Designing a nanobody against an Arhodomonas AIG2-like protein

One loop glutamate stands out at this site on the gamma-glutamylcyclotransferase AIG2-like domain-containing protein from Arhodomonas: it meets both a CDR1 lysine and a CDR2 serine of the starting nanobody. All structures and outcomes here are computed predictions, so real binding may differ.

Target sequence: MLYFAYGANTDPVGMTERCPRARLQGRATLAGYRLEFRREADVTPCNGASVEGLIWQITGDCLAALDAFEEYPEVYDRLRLPVRRAVGGDPAAWVYVMVPRPPLAPPNLAYLSTLRRGYTAHRLPTEQLNTALDRARDGTR

Starting nanobody: QVQLVESGGGLVQAEGSLRLSCLVSGDISGKYQLGWYRQAPGKQREFVARIGSFDRLKYADSVRGRFTISKDNSKKTLYLQMGSLQPEDTAVYYCRLLDWRDYWGQGTQVTVSS

Predicted starting complex, target first:
Amino acid sequence: MLYFAYGANTDPVGMTERCPRARLQGRATLAGYRLEFRREADVTPCNGASVEGLIWQITGDCLAALDAFEEYPEVYDRLRLPVRRAVGGDPAAWVYVMVPRPPLAPPNLAYLSTLRRGYTAHRLPTEQLNTALDRARDGTR
Amino acid sequence: QVQLVESGGGLVQAEGSLRLSCLVSGDISGKYQLGWYRQAPGKQREFVARIGSFDRLKYADSVRGRFTISKDNSKKTLYLQMGSLQPEDTAVYYCRLLDWRDYWGQGTQVTVSS
């Protein structure tokens, strides 16, 4: 089964420890969504937008470990959504989304550093993080 | 890299109280859950209480109303205030930190005498 990561699980060290049987397939795009911060990363439907992230091949044990980490179903729910790969096809992947969605709020520094490390390691666009961060900061004083 | 050190266990009479502490050290990601689990002799480790994202609290039904979980972020310390203790609460109590990795302390013995 497939899993699309856009937040903390873009960091390869964390993903290797949590899901040792997961295999990275590469970068992927979630169309029709926008990255946002609500103290933690979230994706929200947004026509014309997209989210760059990673696609992982995972096992049932991986999904259970991810559910625990995401506090499913209480903080994040998960949806099967099509994701576009560089090498053809729009396979369905599990995507975690916050429910209910709290207000926009910037992440703490340690969490943001984890995301920046993952994005840099996998050449994901850091502008995606910066744009989401700016929007979260504009919603607070 | 992360270490968890429990303290505050001991022997107490039924209906008594104890407060457990768990000192968290090392580099933690910015997203994590902190909790308490316990294991009685010959039984599986069971959930007691946790603090998750947005400070959401969850308790096992067997301890709801008697135990209170809390944390002090400046001291990197997790607490479990245990009240109205019963012999069935006798166990080794473990602190757990779940970030992108899963960390457990060594445990502290709580013994409740009747």

Numbering is sequential along each chain, with no antibody scheme. That glutamate is the target's Glu40, and its binder partners are Lys31 and Ser53. Every swap is in the binder and is compared with the baseline, meaning the best design so far.

With p.Ser29Ala in CDR1, predicted binding is weaker. Serine only grazes the target's helical Ala110 and Thr114, while alanine has no lasting contact and the nanobody docks differently. Such faint contacts hardly explain the loss.

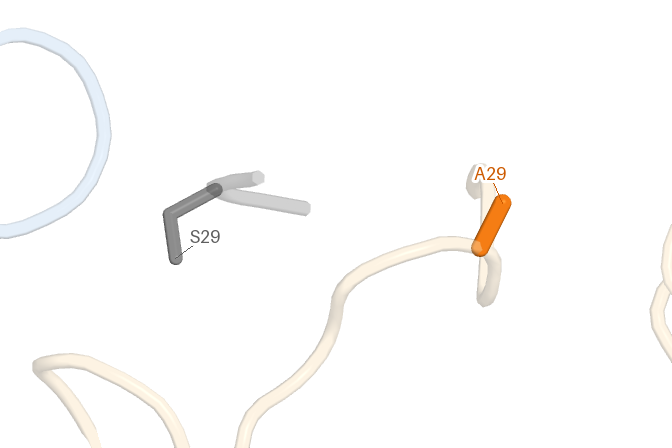
In p.Ser29Ala, with the old binder overlaid on the new pose, the old side chain is gray and the new orange, while target residues, blue elsewhere, are too distant to draw. Here and below, any dashes link polar atoms that lie close in one sampled model; some don't hold up in repeat predictions, and the text doesn't count them.

The CDR3 swap p.Leu98Phe makes predicted binding much weaker. Leucine rests against the target's Ala68, and phenylalanine yields no reliable docking. The ring may be too bulky beside that helix.

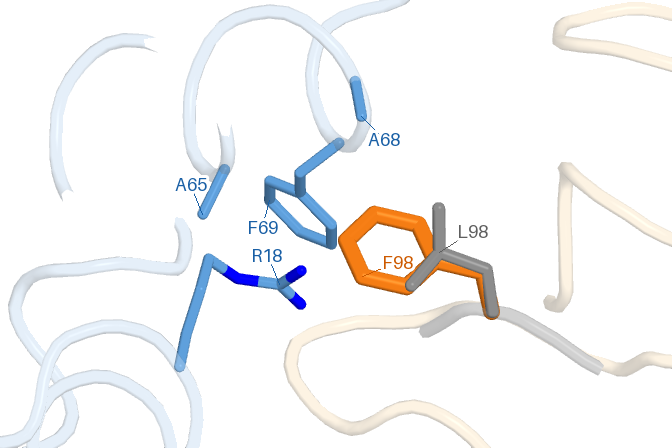
The p.Leu98Phe variant is overlaid on the earlier pose near target Arg18, Ala68 and Phe69.

Predicted binding for p.Ser53Val in CDR2 is much weaker. Serine hydrogen-bonds to the target's Glu40 and Glu71, whereas the valine design cannot be placed with confidence. Valine has no hydroxyl to offer those carboxylates, which probably matters.

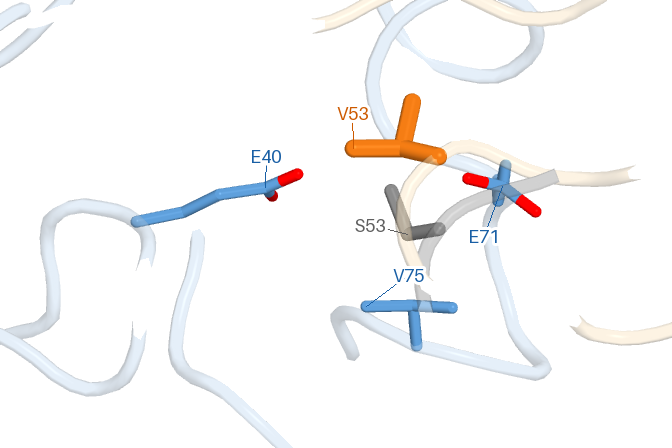
Target Glu40, Glu71 and Val75 surround p.Ser53Val, overlaid on the earlier pose.

For p.Phe54Ile + p.Arg56Ile + p.Leu57Ile, all in CDR2, predicted binding is stronger, and this becomes the baseline. Phe54 lay across the target's Arg38, Arg39, Val75, Met98 and Pro102. The smaller Ile54 sits against target Arg39 and Glu40, with a backbone hydrogen bond to Arg39. Ile56 settles on target Val75, which arginine only brushed, and position 57 stays out of contact. The binder's Asp55 gains a salt bridge to Arg39, and its Ser53 trades bonds to Glu71 for a backbone bond to Arg39. Better engagement of that arginine may explain the gain, but no single swap can be credited.

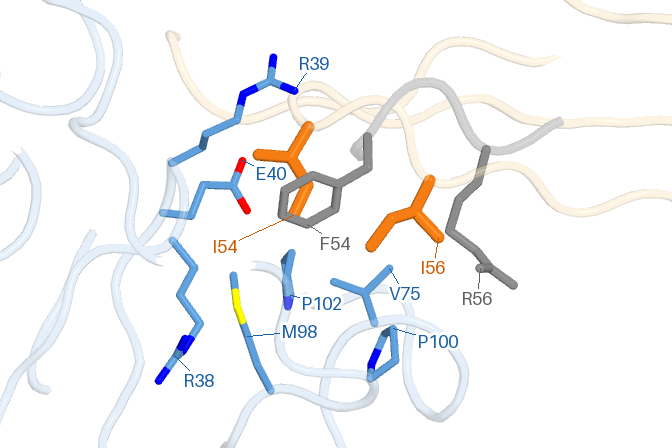
The swaps p.Phe54Ile + p.Arg56Ile appear with target Arg39, Glu40, Val75 and Met98.

On this baseline, p.Leu98Arg gives weaker predicted binding. Leucine's packing against target Ala68 dwindles to a glancing touch, and the binder's Ser53 switches back from Arg39 to Glu71. A charged side chain seems a poor partner for alanine's methyl group.

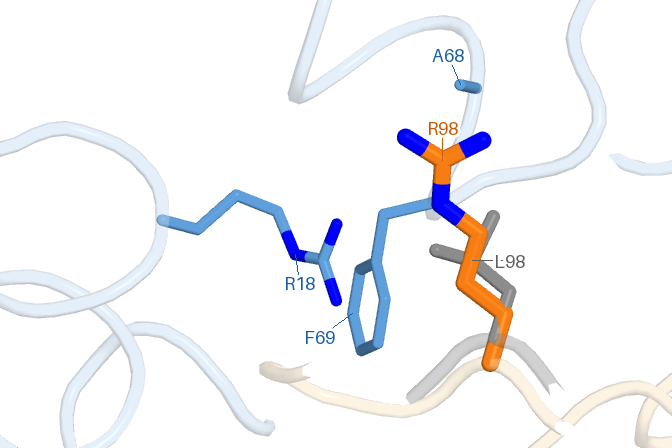
The p.Leu98Arg swap is shown beside target Arg18, Ala68 and Phe69.

Introducing p.Arg101Pro in CDR3 leaves predicted binding much weaker. Arg101 touched target Glu17 in the starting design, but neither it nor proline holds a steady contact now. Direct contacts don't explain this, though proline may distort the loop carrying the binder's Asp99 and Trp100.

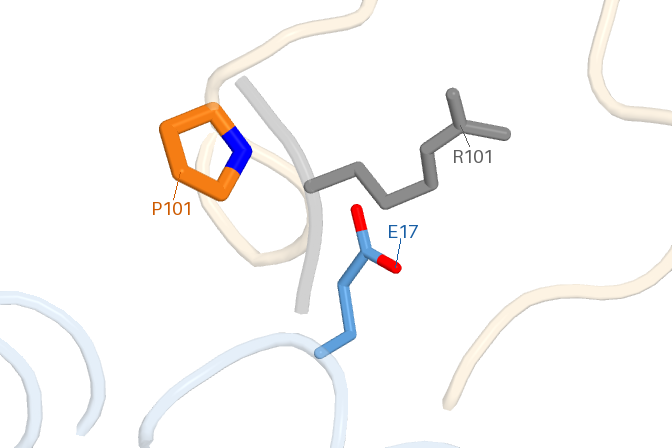
Target Glu17 is drawn with p.Arg101Pro.

The design p.Gly52Asn + p.Ser53Asp + p.Ile54Asn has much weaker predicted binding. In the baseline, Gly52 skims target Glu71 while Ser53 and Ile54 hold target Arg39 and Glu40. The variant has no dependable pose. Aspartate among glutamates could be repelled, although the swaps cannot be separated.

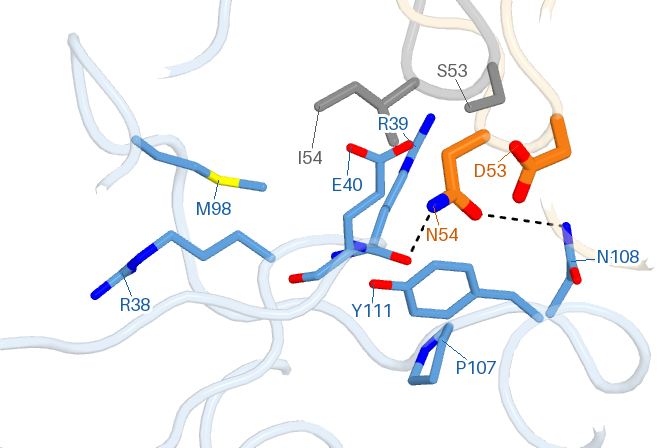
The swaps p.Ser53Asp + p.Ile54Asn appear with target Arg38, Arg39, Glu40 and Tyr111.

With p.Ile54Arg alone, predicted binding is much weaker. Isoleucine's fit against target Arg39 and Glu40 gives way to uncertain docking. Although Glu40 could pair with a positive charge, the target's Arg38 and Arg39 may repel it.

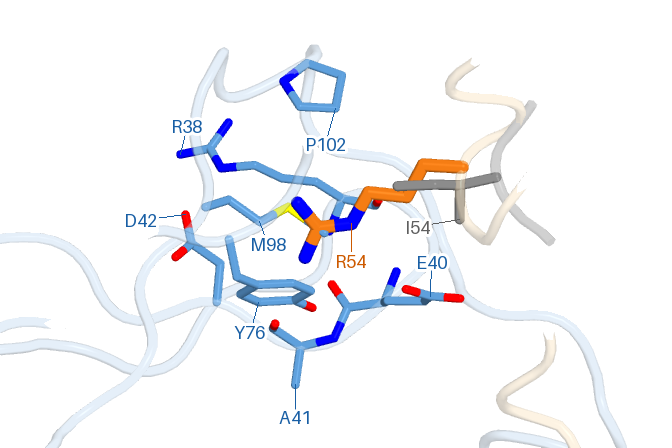
Overlaid on the earlier pose, p.Ile54Arg lies near target Arg38, Glu40, Asp42 and Met98.

After p.Ser53Trp, predicted binding is far weaker. Serine bonded to target Arg39 and Glu40, and tryptophan produces no convincing complex. Taken with valine, this suggests that the position needs something both small and polar.

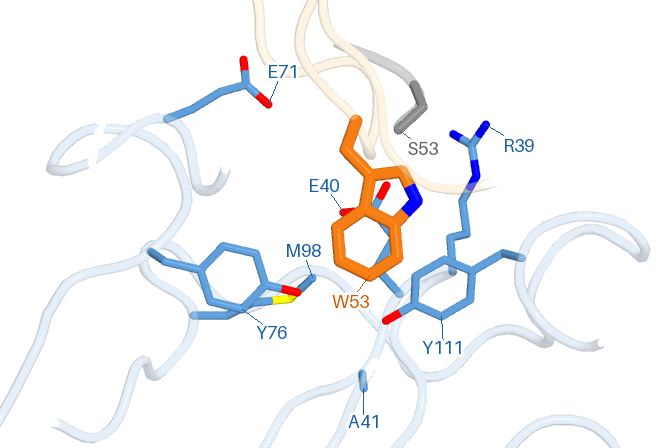
The p.Ser53Trp variant is placed on the earlier pose among target Arg39, Glu40, Glu71 and Tyr76.

Combining p.Ile54Phe + p.Ile56Arg + p.Ile57Lys makes predicted binding weaker. Phe54 recovers its broad footprint, reaching target Met98 and Pro102, but Arg56 only skims the surface and Lys57 finds no partner. The binder loses its salt bridges from Asp55 to target Arg39 and from Arg50 to target Glu71. Wider packing apparently does not make up for that.

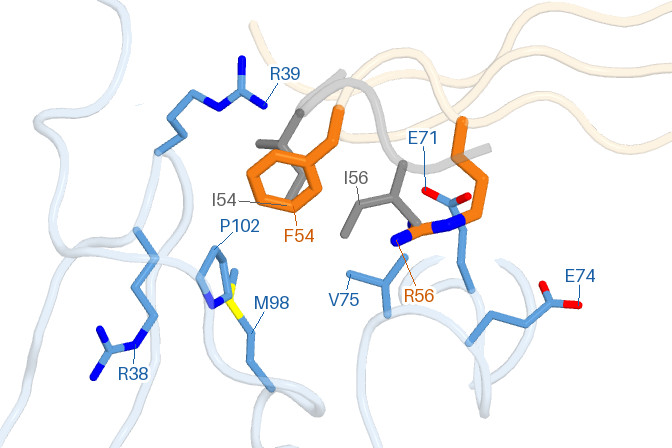
Target Arg39, Glu74, Val75, Met98 and Pro102 frame p.Ile54Phe + p.Ile56Arg.

Predicted binding with p.Arg50Gly + p.Ile54Leu + p.Ile56Leu is stronger, so these CDR2 swaps are carried forward. Glycine gives up Arg50's salt bridges to target Glu71 and Glu74. Leu54 still lies against target Arg39 and Glu40, while Leu56 leaves Val75 and just reaches Glu74. The binder's Ser53 exchanges its Arg39 bond for renewed bonds to Glu71, and its Trp100 meets target Thr114. The responsible swap is unclear, but Arg50's salt bridges appear dispensable here.

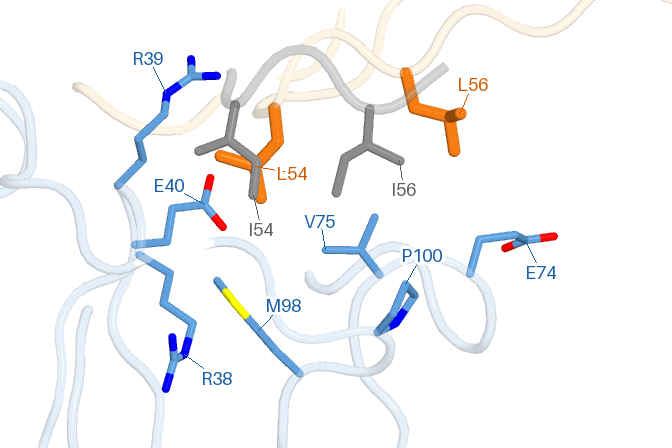
The swaps p.Ile54Leu + p.Ile56Leu are shown with target Arg39, Glu40, Glu74 and Val75.

The CDR1 swap p.Ile28Thr gives stronger predicted binding and joins the baseline. Neither residue makes steady contact with the target. Next door, however, Ser29 gains a backbone-to-backbone hydrogen bond with target Tyr111 and a backbone hydrogen bond to Thr114, which the binder's Trp100 stops touching. Threonine plausibly helps CDR1 settle against this helix.

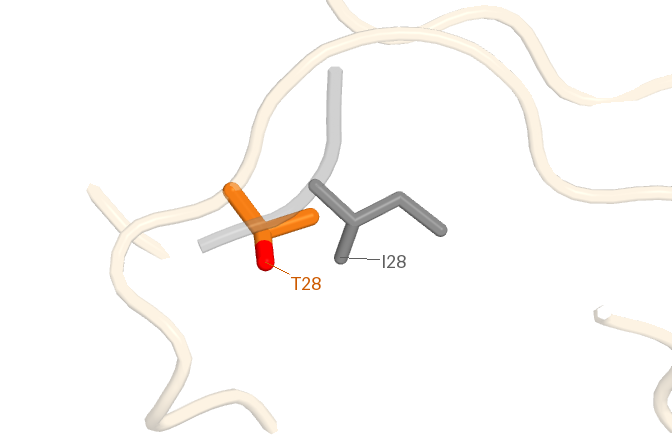
The p.Ile28Thr swap has no target residue near enough to draw.

For p.Ser29Ala + p.Gly50Arg + p.Leu54Phe, predicted binding is much weaker. Ala29 loses the bonds to target Tyr111 and Thr114 and merely brushes Ala110. Arg50 pairs with target Glu74 again and Phe54 spreads toward Met98, but the binder's Asp55 loses its salt bridge to Arg39. Losses in both loops may contribute.

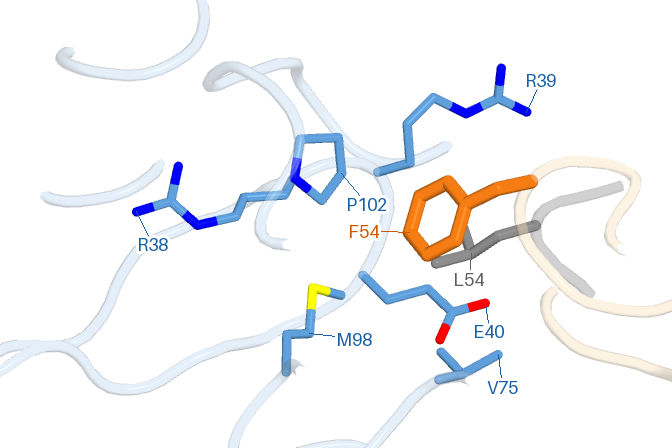
The p.Leu54Phe swap appears with target Arg39, Glu40, Val75, Met98 and Pro102.

The combination p.Gly30Asp + p.Ser53Asp + p.Leu98Val leaves predicted binding far weaker. The original residues supplied, respectively, a backbone bond to target Asn108, bonds to Glu40 and Glu71, and packing on Ala68. No trustworthy pose remains. Added negative charge at an acidic site is a plausible cause, though valine's share is unknown.

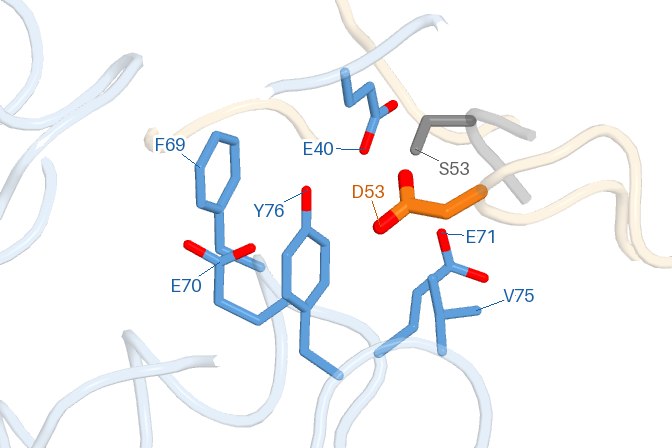
Overlaid on the earlier pose, p.Ser53Asp sits near target Glu40, Glu70 and Glu71.

By itself, p.Gly30Asp makes predicted binding much weaker. Aspartate forms a salt bridge with target Arg39 in place of glycine's bond to Asn108, and the pose shifts. The binder's Ser29 loses its bonds to the helix, and its Lys31 no longer packs against Glu40. The new charge pair seems to come at the cost of CDR1's seating.

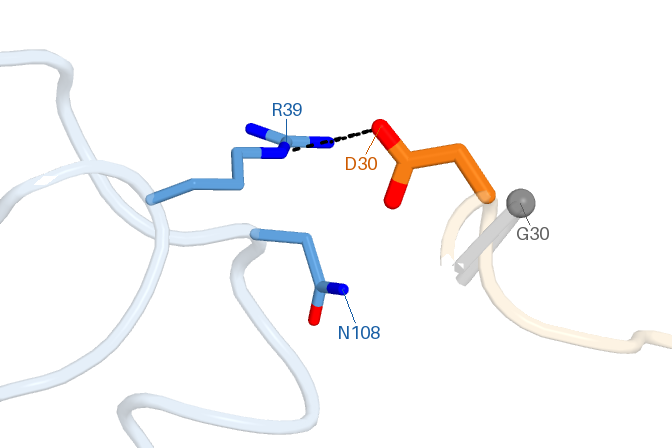
Target Arg39 and Asn108 accompany p.Gly30Asp, with the old binder overlaid on the new pose.

With p.Gly30Gln + p.Gln33Gly + p.Leu98Phe, predicted binding is much weaker, and docking is unresolved. Glycine removes the Gln33 side chain, which hydrogen-bonded to the backbone of target Ala68 and Phe69, and Gln30 adds bulk near Asn108. Since p.Leu98Phe alone already upset the starting design, neither CDR1 swap can be singled out.

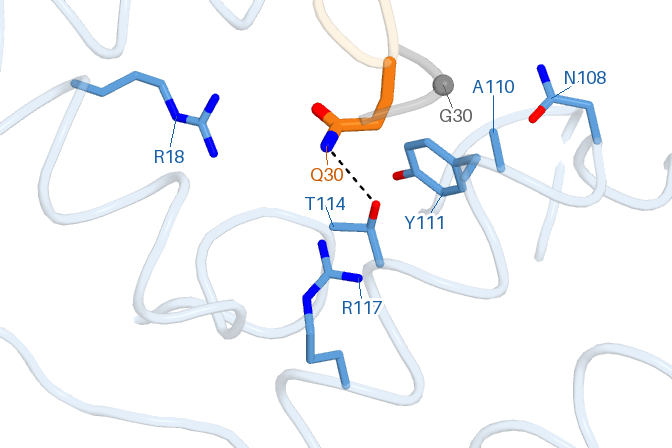
The p.Gly30Gln swap is drawn near target Asn108, Ala110, Tyr111 and Thr114.

Predicted binding for p.Ser29Ala + p.Leu54Phe + p.Leu56Arg is far weaker. Ala29 keeps the backbone bond to target Thr114 but loses the one to Tyr111. Arg56 touches target Glu74, as leucine did, and adds a salt bridge to Glu71. Phe54 again covers more surface, and again the binder's Asp55 loses its pairing with target Arg39, suggesting that the ring disfavors it.

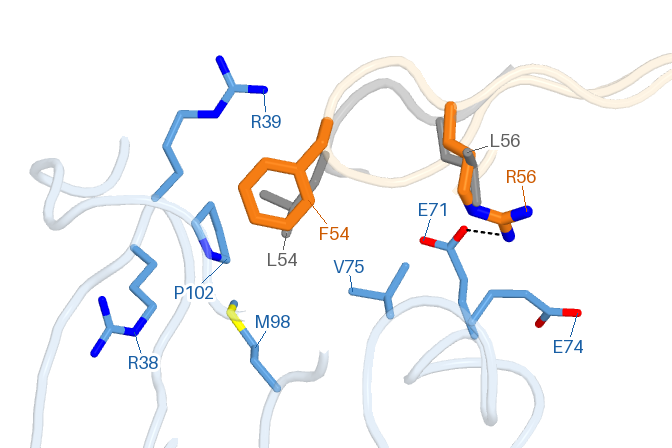
The swaps p.Leu54Phe + p.Leu56Arg appear with target Arg39, Glu71, Glu74 and Val75.

The best design overall is p.Ile28Thr + p.Arg50Gly + p.Phe54Leu + p.Arg56Leu + p.Leu57Ile relative to the start. Its predicted binding is much stronger, and its interface is confidently modelled.

Final nanobody: QVQLVESGGGLVQAEGSLRLSCLVSGDTSGKYQLGWYRQAPGKQREFVAGIGSLDLIKYADSVRGRFTISKDNSKKTLYLQMGSLQPEDTAVYYCRLLDWRDYWGQGTQVTVSS

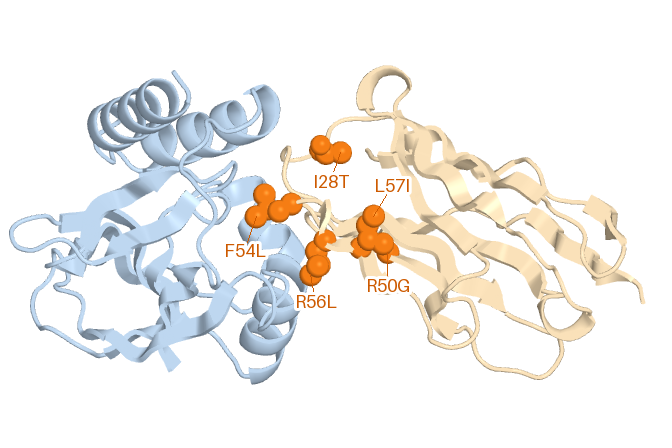
The whole final complex shows the target in pale blue, the binder in pale orange and the changed side chains as orange spheres.

For this target, the predictions favor a CDR1 seated by backbone hydrogen bonds, from Ser29 to target Tyr111 and Thr114 and from Gly30 to Asn108, with threonine at binder position 28. In CDR2 they favor a small hydroxyl at 53 between target Glu40 and Glu71, and aliphatic residues at 54 and 56, though those were only introduced in combination. In CDR3, leucine at 98 suits target Ala68.

Other binder residues carry the modelled interface without having been tested singly. Lys31 pairs with target Glu40 and Glu70, Asp55 with Arg39, Lys58 with Glu74 and Asp99 with Arg18. Gln33 bonds to the target backbone, and Trp100 covers target Gly14 and Glu17.

In the binder, the predictions disfavor alanine at 29, aspartate at 30, hydrophobic or bulky residues at 53, arginine and probably phenylalanine at 54, phenylalanine or arginine at 98, and proline at 101. They also suggest passing up an extra salt bridge or broader packing when it unseats neighboring contacts.